Client: The target is a DUF721 domain-containing protein from the Parcubacteria group: MFRSIQTRIIKRAQGLKSTALAQKNLDSVIRSFLAEEFGEVGQRLPFTVKLENKKLYVATQSKAAANELVLRSAKLARKMADNNFTIEAISVT

The starting antibody Fv is: VH: EVQLVQSGAELKKPGESLKISCKASGYSFTDHWIVWVRQMPGEGLEWMGSILPLFDFARYSLSFEGRVTFSVDKSTTTAYLQWSSLKVSDSAIYYCARDGANFIDPTGLDPWGQGTLVTVSS VL: DIVMTQSPSSLSASVGDRVTITCRASQSIGNYLNWYQQKPGKAPKVLIYAASKLQSGIPSRFSGSGSGSHFTLTISSLQPEDFATYYCQEDFSLEPLTFGQGTKVEIK

Modelled complex:
Amino acid sequence: MFRSIQTRIIKRAQGLKSTALAQKNLDSVIRSFLAEEFGEVGQRLPFTVKLENKKLYVATQSKAAANELVLRSAKLARKMADNNFTIEAISVT
Amino acid sequence: EVQLVQSGAELKKPGESLKISCKASGYSFTDHWIVWVRQMPGEGLEWMGSILPLFDFARYSLSFEGRVTFSVDKSTTTAYLQWSSLKVSDSAIYYCARDGANFIDPTGLDPWGQGTLVTVSS
Amino acid sequence: DIVMTQSPSSLSASVGDRVTITCRASQSIGNYLNWYQQKPGKAPKVLIYAASKLQSGIPSRFSGSGSGSHFTLTISSLQPEDFATYYCQEDFSLEPLTFGQGTKVEIK
Repeated sequence: MFRSIQTRIIKRAQGLKSTALAQKNLDSVIRSFLAEEFGEVGQRLPFTVKLENKKLYVATQSKAAANELVLRSAKLARKMADNNFTIEAISVT
Repeated sequence: EVQLVQSGAELKKPGESLKISCKASGYSFTDHWIVWVRQMPGEGLEWMGSILPLFDFARYSLSFEGRVTFSVDKSTTTAYLQWSSLKVSDSAIYYCARDGANFIDPTGLDPWGQGTLVTVSS
Repeated sequence: DIVMTQSPSSLSASVGDRVTITCRASQSIGNYLNWYQQKPGKAPKVLIYAASKLQSGIPSRFSGSGSGSHFTLTISSLQPEDFATYYCQEDFSLEPLTFGQGTKVEIK
């Protein structure tokens, strides 16, 4: 079952503006999450991410990985919040 | 109606460059992967790679990495497949197809473009 | 890398026959398996997705089954318009979306 996930986890001060450093940090958080959840597969999975208007977009073109990310979306949102990224929704492609 | 319309057949010589197009309509272009598939004469279907217009994010199969380039133009909802230097072995039909992006209504690759025949000969 | 192997590579059948085509993955892919039909000179079209779900507009004589590494496509009563080549395709892997080599269904 797929759904657009909206998660209101933390009301924090606006995260860093979209900068090269903020993007590098975002990429690192996602890679870390993938590695924690999927091990060696997560270390190698090609992906890209964007965070706009508190909506996280993740693109992998692995339907298996996308489904697993959706199922773990609350956990991902918590890890994001722990790293000072506020998200209210996640879209995985 | 969701459609992918490809550019017409090409007759080229070895060493020439080529850029073929796949024009999309009837859906949100940026939210779906465009998949490129090669079919050699008398042979099966071979995934070349894919591009997601939203991020301009391309993935290539090992067989095609470094040999072709995918690109998109969001303003014209068109995807492109490009060679810098064609070989005779590039003679084939090339398809674009839309991949399903959401899990509520997955459909595999649907629709497909009509195919672009590329003939490379001396 | 996932290898998708179809069996048989070709078959001859008559109108009305029950036809079964198999697709085997080199590792478990869950239900991330699609089936396509391609007629000569035409683009492929999807028949079955998620191993067993019938695409809208596809006749009910087509069905898919299986999960893990072994999948079948069945045509319960072959019709004249069903003579074509059939491909399975995995939607699972990190690397390429891999097609099976195809199964050609010909008129006997």

Which site are we considering?

Consultant: It spans the target's loops at L45 to F47 and T60 to S62, neighboring strands, and helical residues including F38, V41 and K63 to N67. All structures and outcomes here are computed predictions, so real binding may differ. Numbering is sequential along each chain.

Client: Round one is heavy S50T, in CDR-H2. What happens?

Consultant: The starting design has no reliable pose, so the serine's contacts are unknown. Threonine scores below the start. Its pose is also uncertain, leaving the loss unexplained.

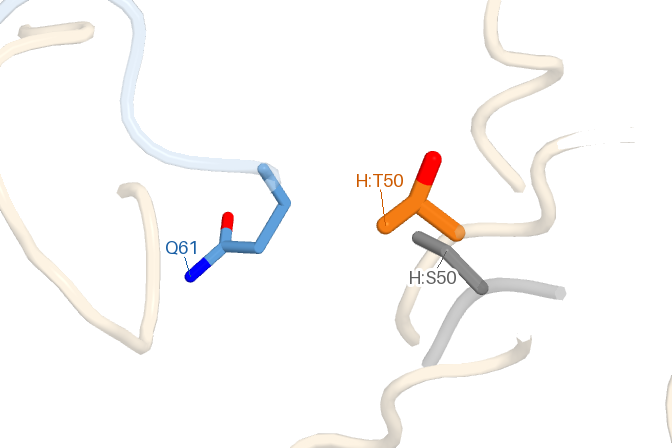
Heavy S50T is shown with target Q61, with the old side chain gray, the new one orange and the target blue. Throughout, dashed lines are the polar contacts of just the one model drawn; the text follows the consensus of the predictions, so the two can differ.

Client: And heavy S50A, removing the hydroxyl?

Consultant: Alanine is predicted to diminish binding too, again without a settled pose. Both serine's size and its hydroxyl may matter.

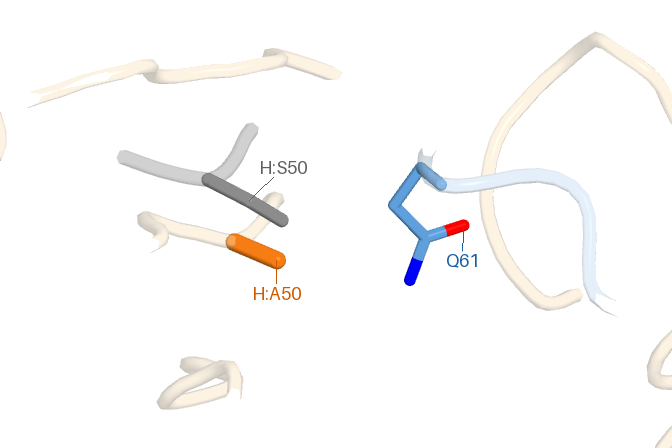
Heavy S50A is shown with target Q61.

Client: What about reversing a charge in CDR-H3 with heavy D99K?

Consultant: The aspartate has no assignable partners in this baseline. Lysine is expected to reduce affinity, and the complex remains too uncertain to say why.

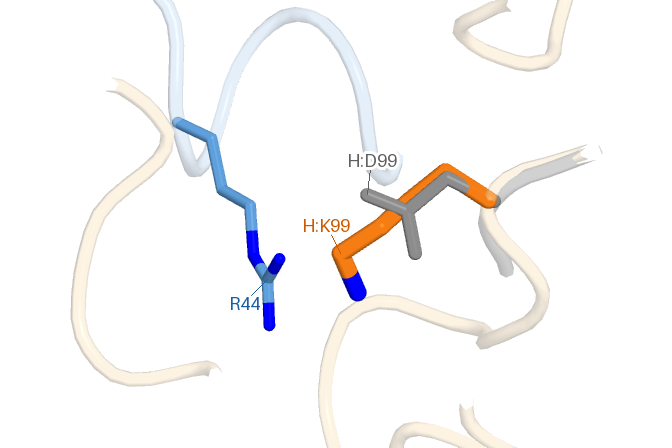
Heavy D99K appears with target R44, the old binder overlaid on the new pose.

Client: How does light D91Q, in CDR-L3, fare?

Consultant: This aspartate's contacts are likewise unknown. The variant scores below the start, which remains the baseline. No dependable pose emerges, though the lost negative charge could matter.

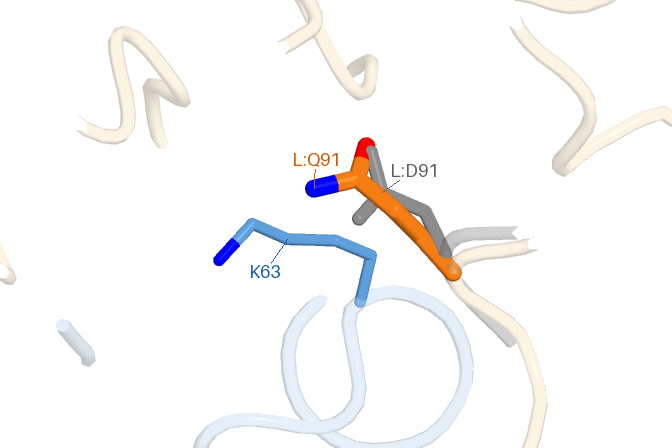
Light D91Q is shown with target K63.

Client: What does heavy L54G do in CDR-H2?

Consultant: It removes a leucine whose contacts cannot be assigned. The mutation is predicted to boost binding and becomes the baseline. The antibody now has a credible pose, with the glycine just grazing target K50. Glycine may relieve crowding or let the loop bend more easily.

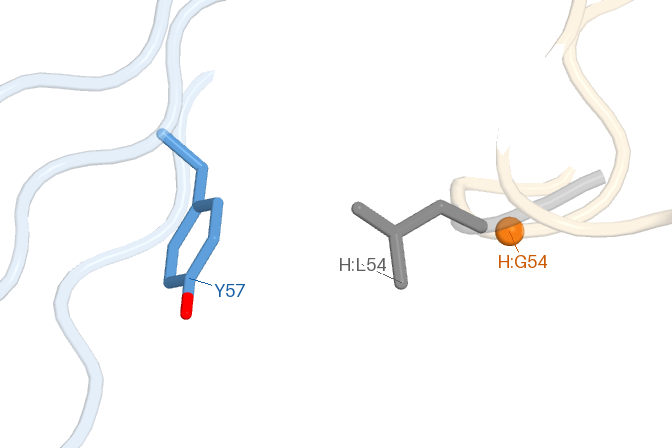
Heavy L54G is shown with target Y57.

Client: On that baseline, what about light F92T in CDR-L3?

Consultant: The phenylalanine rests against target A64 and has a backbone hydrogen bond to S62. Threonine scores about level, so the baseline stays. It keeps the S62 bond and trades the A64 packing for a backbone-to-backbone bond with target K63, while light L94 shifts from target L45 to F38. These changes may cancel out.

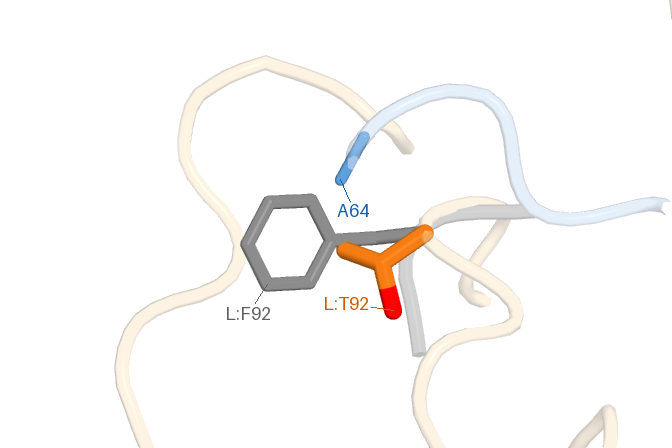
Light F92T is shown with target A64.

Client: And light Y32F, in CDR-L1?

Consultant: The tyrosine lies against target K63 and A64. Removing its hydroxyl is expected to enhance affinity, and the mutation is carried forward. Phenylalanine touches only K63, so added contact is not the explanation. Perhaps the hydroxyl is costly to shield from water here.

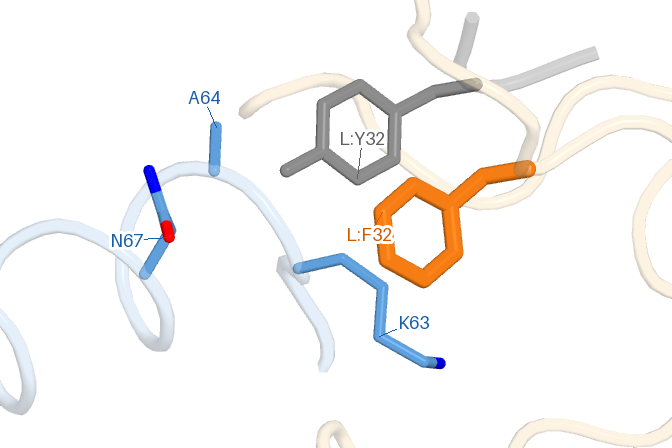
Light Y32F is shown with target K63, A64 and N67.

Client: What comes of light S93V, in CDR-L3?

Consultant: The serine has a backbone hydrogen bond to target S62. Valine scores below the baseline. It reaches target V41, but the S62 bond disappears and heavy W33 loses contact with target T60. The branched side chain probably displaces the loop.

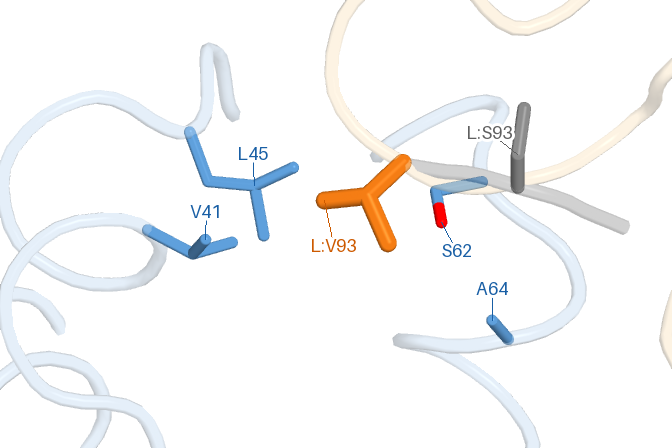
Light S93V is shown with target V41, L45, S62 and A64.

Client: How about light D91S?

Consultant: In the current baseline, the aspartate forms a salt bridge with target K63. Serine is predicted to diminish binding sharply, and no reliable pose remains. A short, neutral side chain presumably cannot replace that charge pairing.

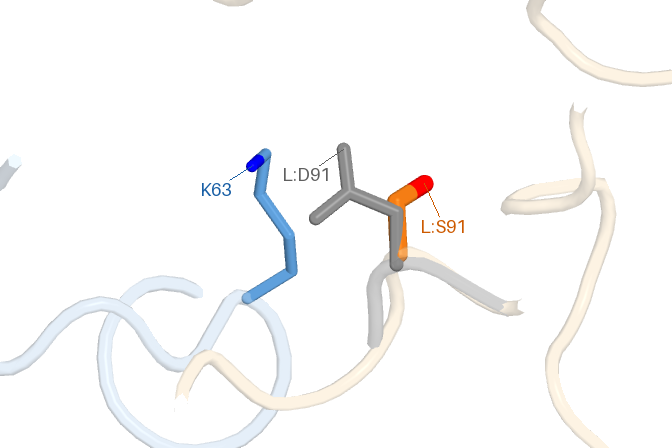
Light D91S appears with target K63, the variant overlaid on the earlier design's pose.

Client: What does heavy R59Q change in CDR-H2?

Consultant: The arginine leans on target P46 and hydrogen bonds to the T60 backbone. Glutamine is expected to reduce affinity. It keeps the P46 contact but loses the bond, probably because it is shorter. A new hydrogen bond from heavy W33 to target Q61 apparently does not compensate.

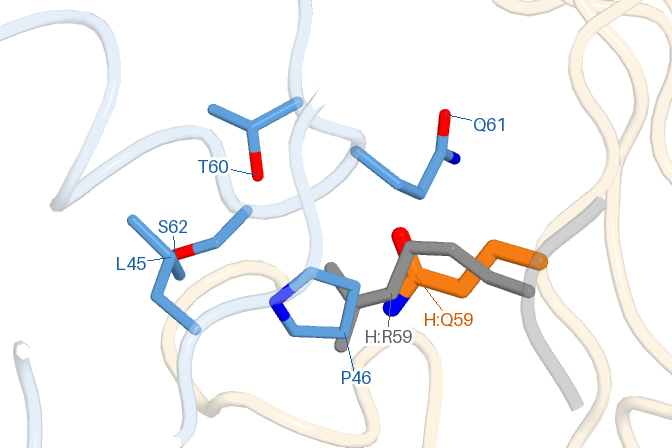
Heavy R59Q is shown with target L45, P46, T60, Q61 and S62.

Client: And light L94F, in CDR-L3?

Consultant: The leucine sits against target F38, V41 and L45. Phenylalanine scores above the baseline and is kept. It retains those contacts and adds target A64 and A65, suggesting that the larger ring fills this hydrophobic patch more completely.

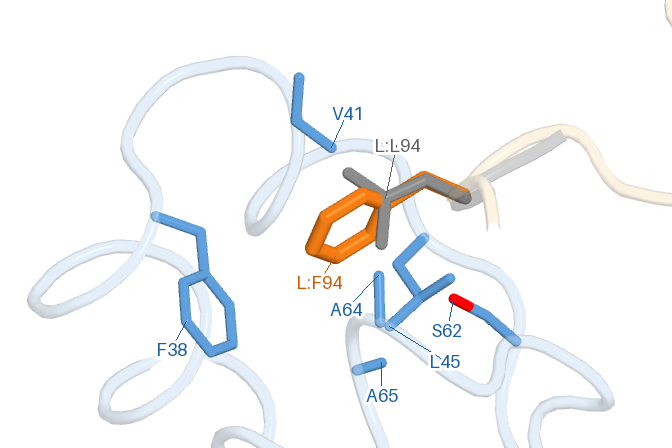
Light L94F is shown with target F38, V41, L45, S62, A64 and A65.

Client: What if light F32Y now restores the tyrosine?

Consultant: The phenylalanine contacts target K63. This reversion is expected to reduce affinity greatly, even though tyrosine adds contact with target A64 and a hydrogen bond to N67. Elsewhere, heavy D99 trades its hydrogen bond to target Q61 for a salt bridge with K63, and heavy W33 leaves target T93. Accommodating the hydroxyl may shift the wider interface unfavorably.

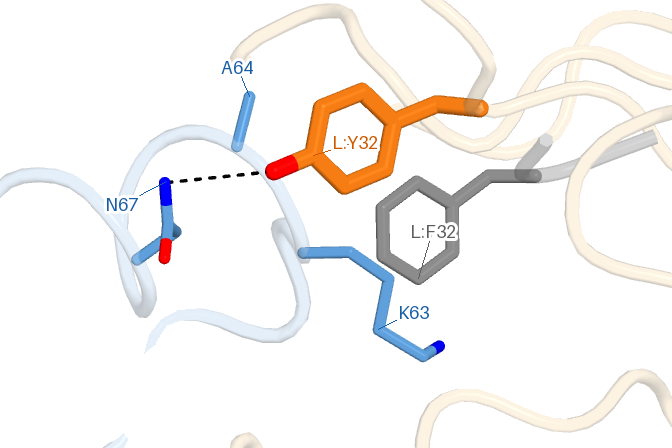
Light F32Y is shown with target K63, A64 and N67.

Client: How does the round with light F92L go?

Consultant: Here the phenylalanine lies against target K63 and A64, and its backbone hydrogen bonds to both of theirs. Leucine scores far below the baseline, without a trustworthy pose. Threonine is tolerated on an earlier baseline, so a ring is not always required. Leucine's shape may fit poorly, or the position may have become more demanding.

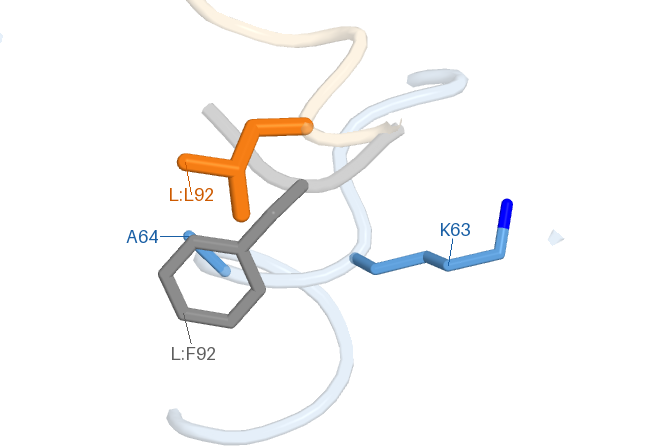
Light F92L appears with target K63 and A64, the variant overlaid on the earlier design's pose.

Client: What about heavy A101G, in CDR-H3?

Consultant: The alanine only brushes target K63. Glycine is predicted to diminish binding substantially. It brushes K63 too, and heavy F55 gains contact with target A59, so the contacts do not explain the drop. Extra loop flexibility is one possibility.

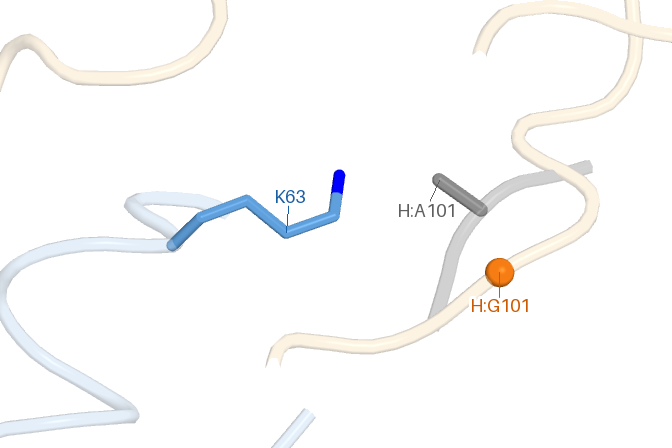
Heavy A101G is shown with target K63.

Client: And light S93I?

Consultant: The serine still has its backbone bond to target S62. With isoleucine, the design scores far below the baseline. The new side chain meets target F38, V41 and A64, but the S62 bond goes, as do the backbone bonds from light F92 to target K63 and A64. Heavy D99 gains a salt bridge to K63. As with valine, added hydrophobic contact seems to come at the cost of backbone alignment.

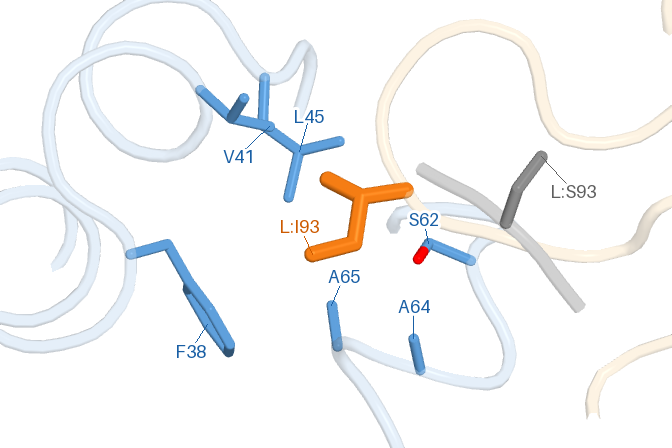
Light S93I is shown with target F38, V41, L45, S62, A64 and A65.

Client: What happens with light D91Y?

Consultant: The aspartate both presses against target K63 and pairs with its charge. Tyrosine is expected to reduce affinity severely, and the pose becomes uncertain. Like glutamine and serine, it removes the negative charge, which is the likely common cause.

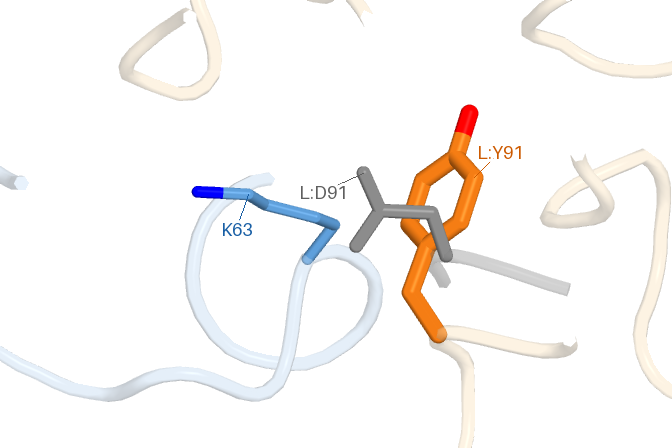
Light D91Y appears with target K63, the variant overlaid on the earlier design's pose.

Client: Which design is best overall?

Consultant: Heavy L54G + light Y32F + light L94F scores far above the start, with moderate confidence in its predicted interface. Its sequence is: VH: EVQLVQSGAELKKPGESLKISCKASGYSFTDHWIVWVRQMPGEGLEWMGSILPGFDFARYSLSFEGRVTFSVDKSTTTAYLQWSSLKVSDSAIYYCARDGANFIDPTGLDPWGQGTLVTVSS VL: DIVMTQSPSSLSASVGDRVTITCRASQSIGNFLNWYQQKPGKAPKVLIYAASKLQSGIPSRFSGSGSGSHFTLTISSLQPEDFATYYCQEDFSFEPLTFGQGTKVEIK

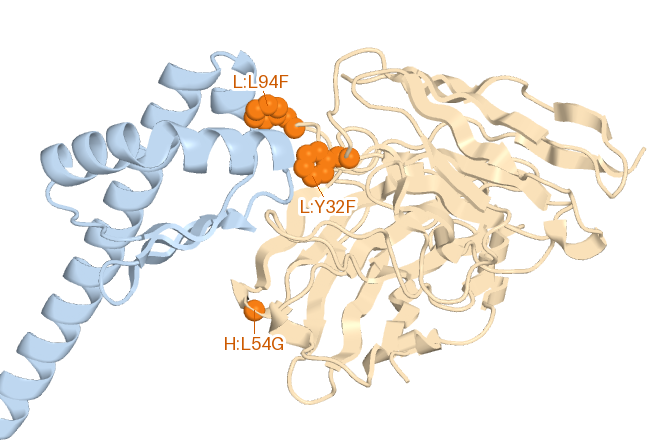
The whole final complex shows the target in pale blue and the binder in pale orange, with side chains that differ from the start as orange spheres.

Client: So what does this target want from a binder?

Consultant: The predictions favor a close fit around target K63, with a negative charge at light 91 and phenylalanine rather than tyrosine at light 32. Light F92 and the small light S93 supply backbone bonds along target S62 to A64. A large hydrophobic ring at light 94 covers the patch around target F38, V41 and L45.

On the heavy chain, the polar S50 and D99 hydrogen bond to target Q61, and the long R59 reaches the target's T60 backbone. Heavy W33, F55, F57 and F103 add aromatic packing, though no round tests them. Glycine is favored over leucine at heavy 54, but alanine over glycine at heavy 101.

The predictions argue against neutralizing light 91, placing leucine at light 92, reversing the charge at heavy 99, or disturbing the hydrogen bonds at heavy 50 and 59. They also disfavor branched hydrophobic residues at light 93, where extra packing appears to be worth less than the backbone bonding it displaces.